The target is quinol monooxygenase YgiN from Nocardia transvalensis.

Target sequence: MSEVIERFAQACRREPGCLSYDVFRSVEQPERFLSVEQYADREAFAAHRNSDHFREIGQGELLAVAVTRTVRTFTGAEPVPPKA

Starting minibinder sequence: MILHLTLLSFSKGVSEEENEKILTEFAAAIREGDLEKLREILSKFEVAPPGSRTAEEFVKEIEEQQ

The two are predicted to dock like this:
């Protein structure tokens, strides 16, 4: 499974809007992985979600066999007021 | 900038509630620049195969973003 995650991460890092992609593996639960991803803006994130590698590797290989998936998405690493 | 965090598990031993707690704490630590908390959480993880930064390198980048 780590090889599939690495392939996905490498493809994501090639996206012009992907600023970083880091993967960490739980020591005590070695089938649990933490991915930390940064994208330039909402358009970059949308491009990520619409990419061939997201469909083929992310959805087709990783999510197809995942038992649990927990996701949190945030705007801004810097404290900038949200719109409205 | 968009920060996107994912916890994936490929075994049945982990509840979604536990994953939610970990991600909530991790995201808050990043937003607040709580480097000690980041190190504490990441101490339970190891770097996956090549291309990813070590926990210390990741924390250093967060510090520089503050």
């Amino acid at each position: 499974m780590s090889e599939v995650i690495e392939r996905f991460a490498q493809a994501c890092r090639r996206e012009p809007g992907c600023l970083s992609y880091d993967v960490f593996r739980s020591v005590e639960q070695p089938e649990r992985f933490l991915s930390v991803e940064q994208y330039a803006d909402r358009e970059a994130f949308a491009a990520h979600r619409n990419s061939d590698h997201f469909r083929e590797i992310g959805q087709g290989e990783l999510l197809a066999v995942a038992v649990t998936r927990t996701v949190r998405t945030f705007t801004g690493a810097e404290p900038v007021p949200p719109k409205a | 900038m968009i920060l996107h965090l994912t916890l994936l598990s490929f075994s049945k031993g982990v509840s979604e509630e536990e994953n939610e707690k970990i991600l909530t704490e991790f995201a808050a630590a990043i937003r607040e620049g709580d480097l000690e908390k980041l190190r504490e959480i990441l101490s339970k993880f190891e770097v996956a195969p090549p291309g990813s930064r070590t926990a210390e390198e990741f924390v250093k980048e967060i510090e520089e973003q503050q």

All structures and effects on binding described here come from a prediction model, and none is a laboratory measurement.

## Candidate 1: position 6

Predicted affinity after T6H stands level with that of the parent, the best design so far, which here is the starting sequence. On the binder's first strand, His6 keeps threonine's backbone hydrogen bond to target Ser35, adds a hydrogen bond to Arg69 and rests against Arg69 and Val71. The extra contacts bring no evident benefit, and Thr6 stays.

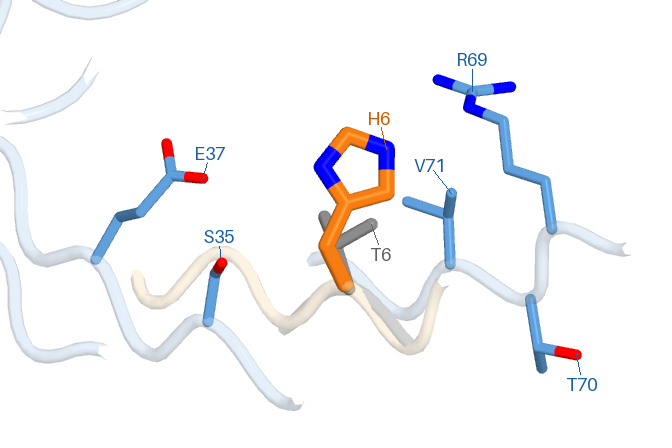
T6H beside target Ser35, Arg69 and Val71, with the old side chain gray, the new one orange and target residues blue. Throughout, dashed lines are the polar contacts of just the one model drawn; the discussion ignores those that don't recur across predictions.

## Candidate 2: positions 1 and 53

Computed affinity for the target after M1V+R53N is essentially unchanged. At the binder's N-terminus, valine retains target Leu19 and Ala40 but loses Gln38, Gly76 and Ala77. In a binder loop, Asn53 replaces arginine's salt bridge to target Asp22 with a hydrogen bond, suggesting that a neutral donor can serve this carboxylate. Neither edit is kept.

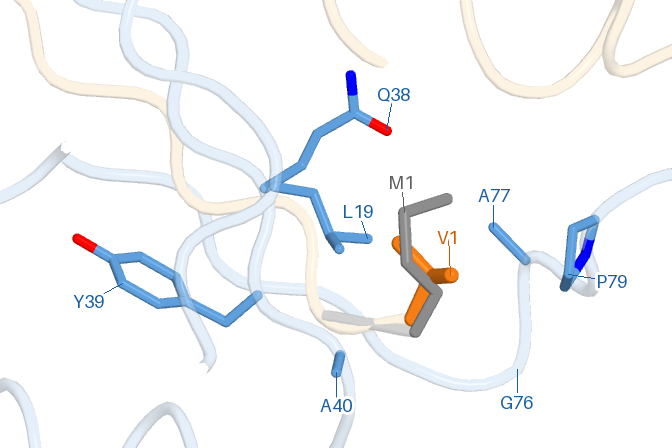
M1V near target Leu19, Gln38, Ala40 and Gly76.

## Candidate 3: positions 10 and 19

Modelled binding after F10L+N19L is about the same. The binder's loop residue Leu10 still fits against target Met1, Phe33, Val65 and Ala66, though it no longer reaches Leu62. On the first helix, Leu19 gives up asparagine's hydrogen bond to target Thr68 and lies against Thr68 and Arg32. The parent stands.

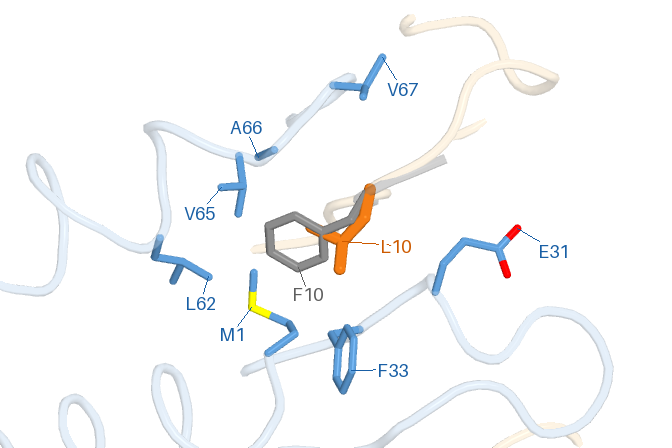
F10L among target Met1, Phe33, Leu62, Val65 and Ala66.

## Candidate 4: positions 23 and 55

The L23W+A55Y variant is expected to bind the target far worse, and is dropped. Leu23, on the binder's first helix, lies across target Thr70, Val71 and Arg72, whereas tryptophan meets Leu34 and Thr70. Position 55, on the third helix, only grazes target Phe24 as either residue. The indole may be too bulky, although the tyrosine could also disturb the binder's fold.

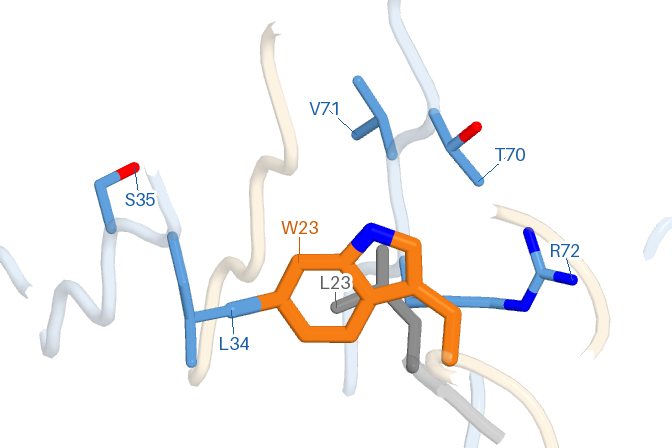
L23W near target Leu34, Thr70, Val71 and Arg72.

## Candidate 5: positions 11 and 45

From what the model says, S11V+F45E likely has little effect on binding. The binder's loop residue 11 touches target Glu31 either way. On the second strand, Glu45 keeps phenylalanine's contacts with target Phe24, Arg25 and Ser26 but loses Leu34. It gains a salt bridge to Arg32 and a hydrogen bond to the Ser26 backbone, which may offset the lost ring. Neither edit is adopted.

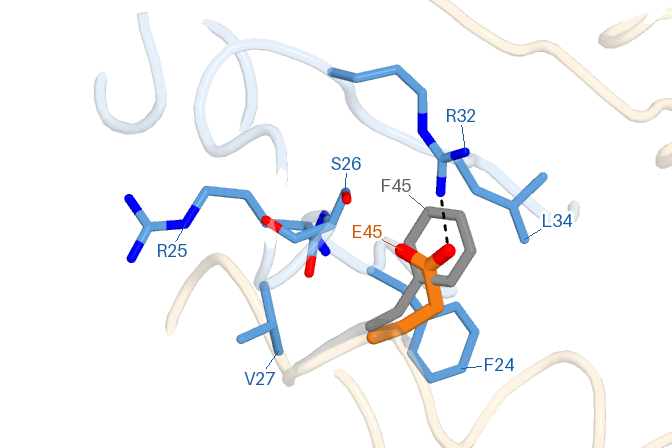
F45E beside target Phe24, Ser26, Arg32 and Leu34.

## Candidate 6: positions 50 and 53

Scoring P50N+R53H suggests unchanged binding to the target. In the loop after the binder's second strand, Asn50 adds a hydrogen bond to target Glu6, which proline only leans on. His53 hydrogen-bonds to target Asp22 in place of the salt bridge, again suggesting that the charge is dispensable. The parent is retained.

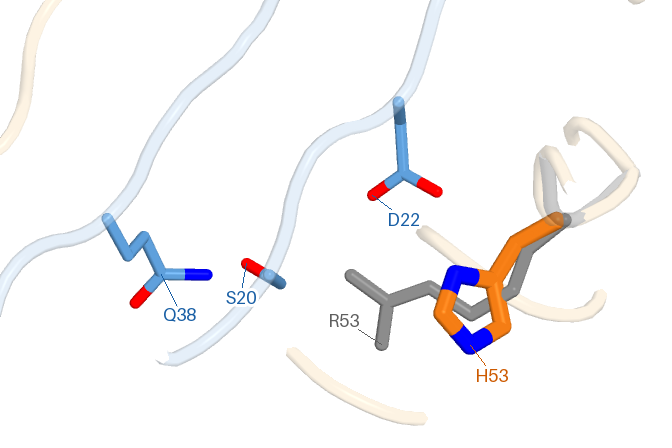
R53H near target Ser20, Asp22 and Gln38.

## Candidate 7: position 19

Predicted affinity after N19F stands even with the parent's. The binder's helix loses its hydrogen bond from this side chain to target Thr68, while the ring spreads over Arg32, Thr68 and Thr70. Together with the leucine variant, this suggests that nonpolar contact can substitute for the polar one. Asn19 remains.

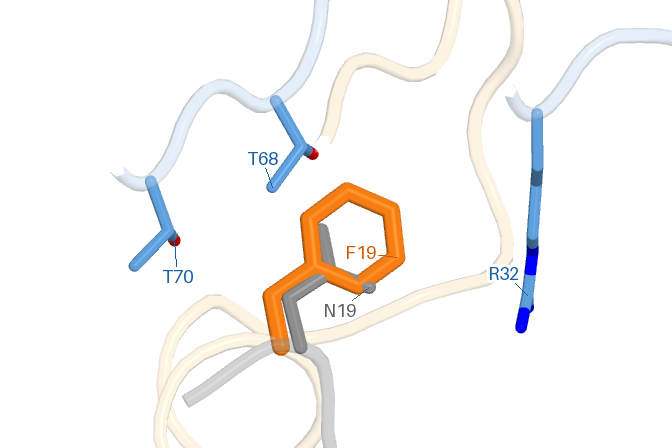
N19F against target Arg32, Thr68 and Thr70.

## Candidate 8: positions 16 and 20

Expected affinity for the target after E16S+E20Q shows no clear change. Both edits remove negative charge from the binder's first helix. Ser16 loses contact with target Thr68, and Gln20 keeps Thr70 but forfeits the Arg72 salt bridge. Binder Asn19 meanwhile gains hydrogen bonds to target Arg32 and Thr70, which may compensate. Both glutamates stay.

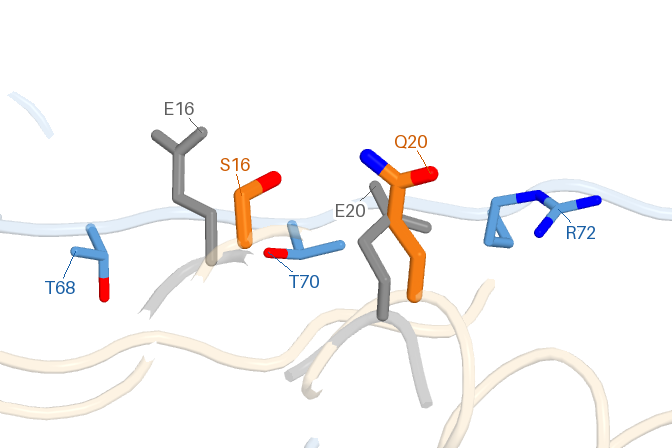
E16S+E20Q near target Thr68, Thr70 and Arg72.

## Candidate 9: position 49

Computed binding after P49A is stronger, and this candidate becomes the parent. The binder's loop touches target Glu6 with either residue, and farther away binder Asn19 gains a hydrogen bond to target Arg32. That bond also appears in candidates with no gain, so the contacts do not explain the result. Removing the proline ring may let the loop settle more comfortably.

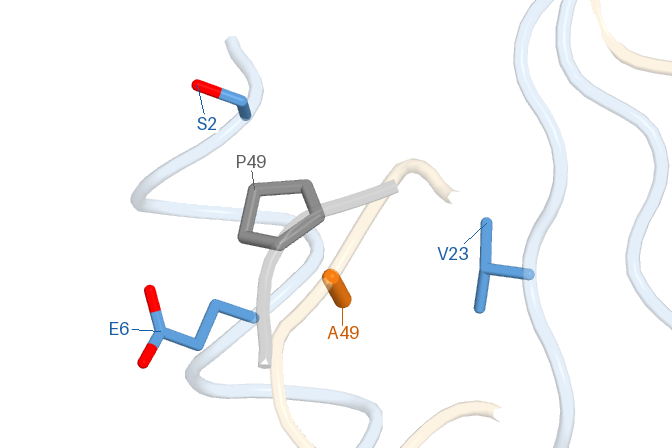
P49A near target Ser2, Glu6 and Val23.

## Candidate 10: position 11

The S11G variant probably binds the target about equally, by prediction. Serine in this binder loop rests on target Glu31, while glycine merely brushes Glu31 and Val67. With valine also tolerated in an earlier pair, this side chain seems to contribute little. Ser11 is left in place.

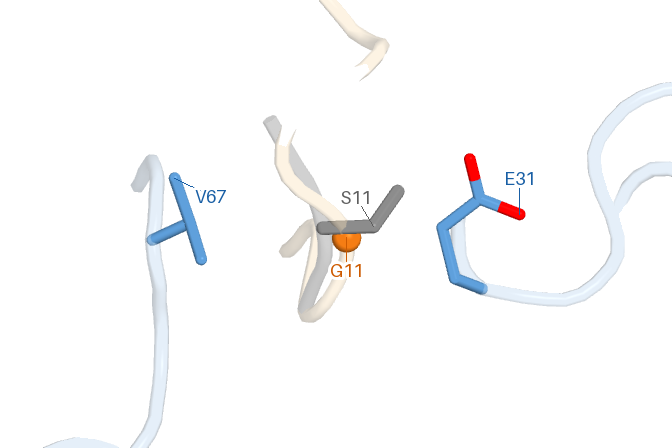
S11G near target Glu31 and Val67.

## Candidate 11: positions 26 and 46

According to the model, F26D+E46D likely diminishes binding greatly. Phe26, on the binder's first helix, covers target Leu34 and Val36, while aspartate hardly reaches them and puts a charge beside a hydrophobic patch. On the second strand, the shorter Asp46 keeps the backbone bond to target Arg25 but loses glutamate's salt bridge and packing with it. Either edit could be costly, and both are discarded.

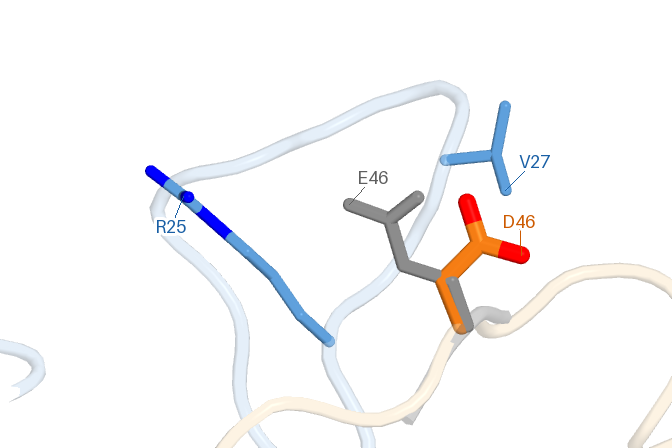
E46D beside target Arg25 and Val27.

## Candidate 12: positions 2 and 3

Scoring I2V+L3V suggests better binding to the target, and the pair is carried forward. Both sit on the binder's first strand. Val2 keeps the backbone bond to target Tyr39 and contacts with Asp41, Arg42 and Phe45, while Val3 preserves leucine's bond and packing with Phe74. Binder Leu5 gains packing against target Arg72 and Phe74, and binder Phe10 reaches target Ile5. Compact, strand-favoring valines may seat the strand better, though their separate shares are unknown.

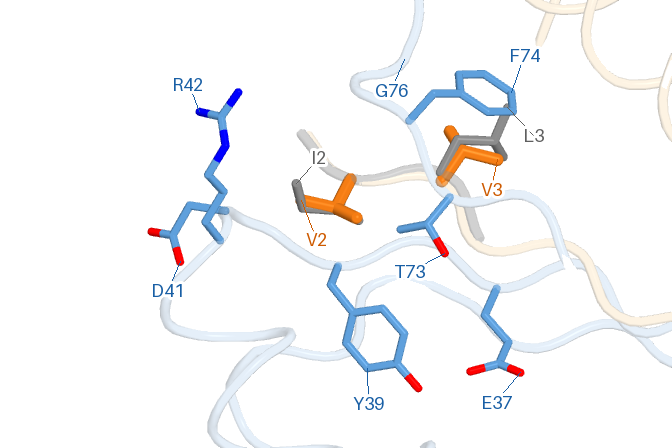
I2V+L3V near target Tyr39, Asp41, Arg42 and Phe74.

## Candidate 13: position 1

Modelled affinity after M1P stands on a par with the parent's. Proline at the binder's N-terminus keeps target Leu19 and the backbone bond to Gly76, but loses Gln38 and the bond to Ala40. As with valine, shortening this side chain appears to cost little. Met1 stays.

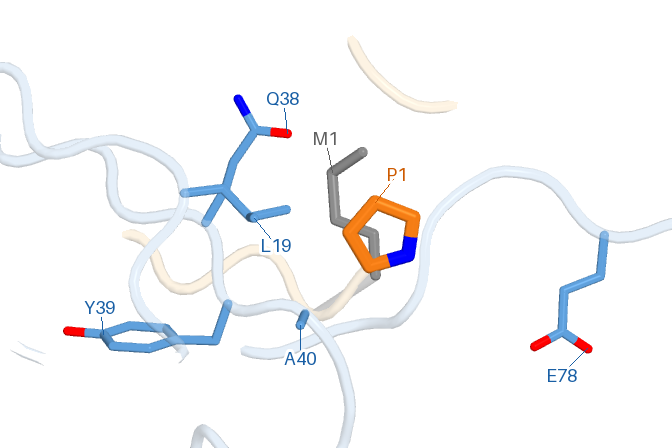
M1P near target Leu19, Gln38 and Ala40.

## Candidate 14: positions 2 and 4

Predicted affinity for the target after V2I+H4L is reduced, so the parent stands. On the binder's first strand, Ile2 touches the same target residues as valine. Leu4 keeps target Glu37 and Phase-matched strand pairing through its backbone, and still meets Phe45, but loses histidine's Thr73 hydrogen bond and Val71 contact. A polar ring plausibly suits this partly polar site, although reversing part of the earlier valine pair may also contribute.

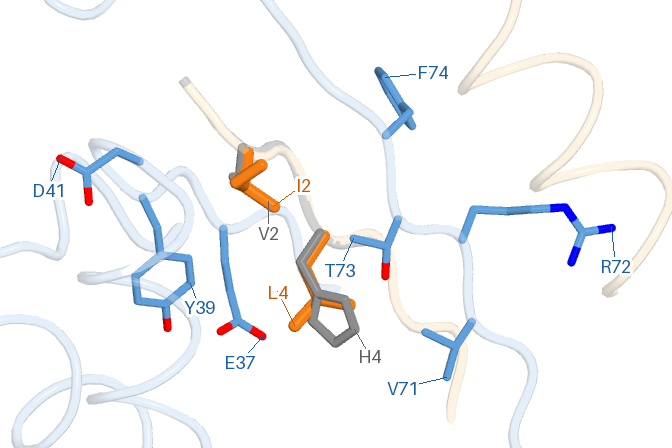
V2I+H4L near target Glu37, Tyr39, Val71 and Thr73.

## Candidate 15: positions 4 and 6

Binding after H4Y+T6Y is computed to be far weaker, and the pair is rejected. Binder Tyr4 touches target Thr73 without histidine's hydrogen bond. Tyr6 adds a hydrogen bond to target Tyr21 and presses against Ser35, while binder Phe10 loses target Ile5 and Leu62. These large rings project from the same face of the strand and may crowd it, despite the new contacts.

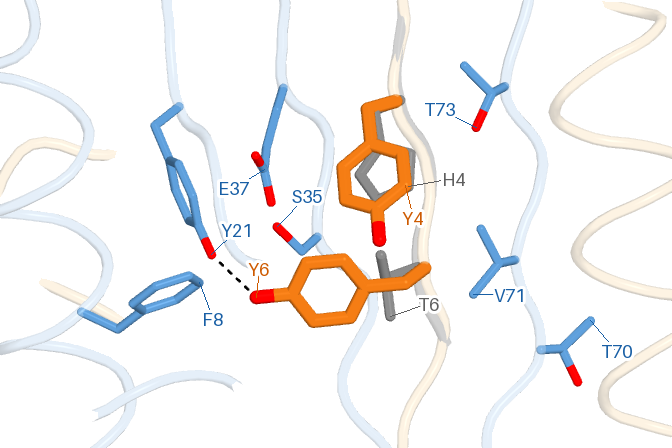
H4Y+T6Y among target Tyr21, Ser35, Glu37, Val71 and Thr73.

## Candidate 16: position 48

The A48V variant probably binds the target worse, as modelled. Just past the binder's second strand, Ala48 bonds to the backbone of target Val23 and nestles against Val23, Phe24, Arg25 and Phe33. Valine keeps the bond but loses Phe24, suggesting that the space suits a methyl group better than a branched side chain. Ala48 is retained.

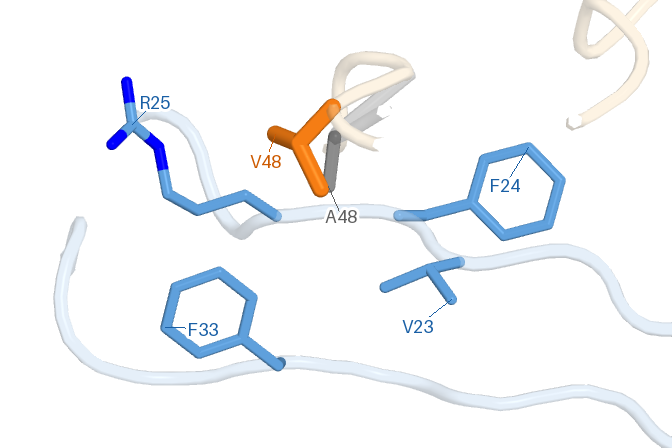
A48V among target Val23, Phe24, Arg25 and Phe33.

## Candidate 17: positions 26 and 49

From what the model says, F26L+A49T likely enhances binding, and it becomes the parent. On the binder's helix, Leu26 releases target Val36 but keeps hydrophobic contact with Leu34, unlike the earlier aspartate. In the loop, Thr49 adds a hydrogen bond to target Glu6 and contact with Val23. Its hydroxyl and methyl groups suit that mixed surface, but neither edit is tested alone.

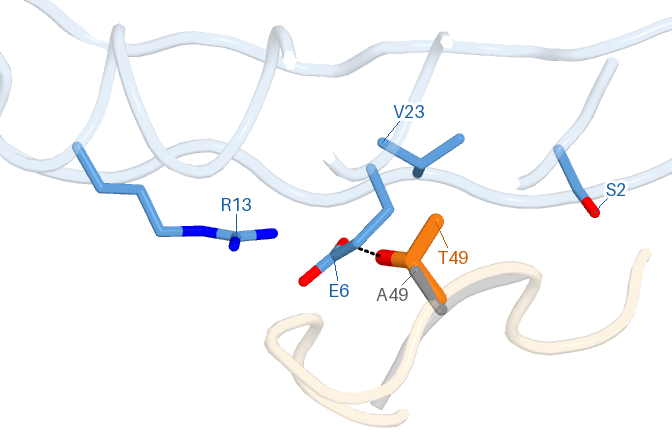
A49T near target Glu6, Arg13 and Val23.

## Candidate 18: position 44

Scoring K44P suggests much the same binding to the target. At the end of the binder's second helix, both residues hydrogen-bond to target Val27 through the backbone, so the side chain seems to matter little. Elsewhere, binder Glu18 loses its salt bridge to target Arg32, while binder Ser52 regains a hydrogen bond to target Arg13. Lys44 stays.

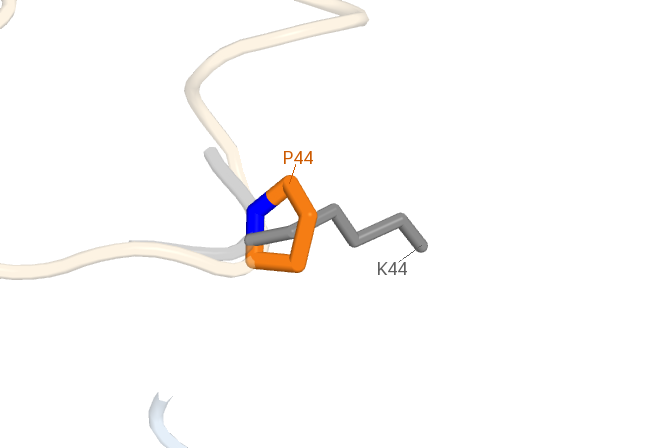
Close-up of K44P, with no target residue near enough to be drawn.

## The resulting design

The best design is candidate 17, which carries I2V+L3V+F26L+P49T relative to the start. It is predicted to bind far better than the starting design, with a confidently modelled interface.

Final sequence: MVVHLTLLSFSKGVSEEENEKILTELAAAIREGDLEKLREILSKFEVATPGSRTAEEFVKEIEEQQ

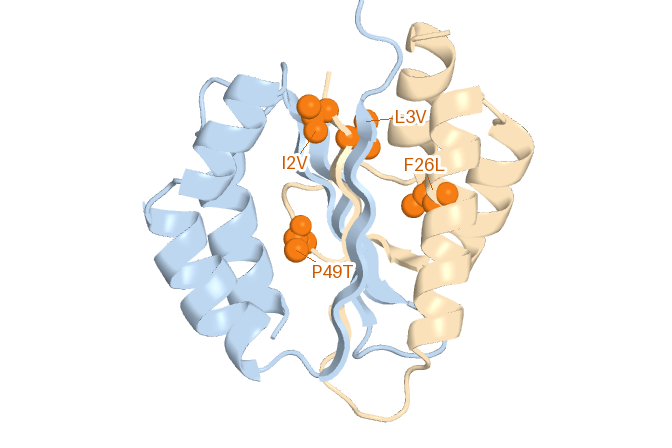
The final complex, with the target pale blue, the binder pale orange and side chains that differ from the start as orange spheres.

## What this target wants

The predictions favor a binder that completes the target's sheet. The binder's first strand pairs with target Phe33 to Tyr39 on one side and Val67 to Phe74 on the other, while binder residues 44 to 48 run along target Val23 to Val27.

On the first strand, the favored combination is valine at 2 and 3, histidine at 4 for target Thr73, and a modest side chain at 6. Hydrophobic residues at binder position 10, by target Phe33 and Val65, and position 26, over target Leu34, fit well, as does Leu23 across target Thr70 to Arg72. The predictions also favor keeping Glu46 beside target Arg25, a small Ala48, and threonine or alanine over proline at 49, facing target Glu6.

Binder positions 1, 11, 19, 44 and 53 appear permissive, and extra hydrogen bonds do not reliably improve predicted binding. The clearest single edit to avoid is A48V. The predictions also argue against large aromatics at binder positions 4, 6, 23 and 55, leucine at 4, and aspartate at 26 or 46, though each of these warnings comes from a paired edit.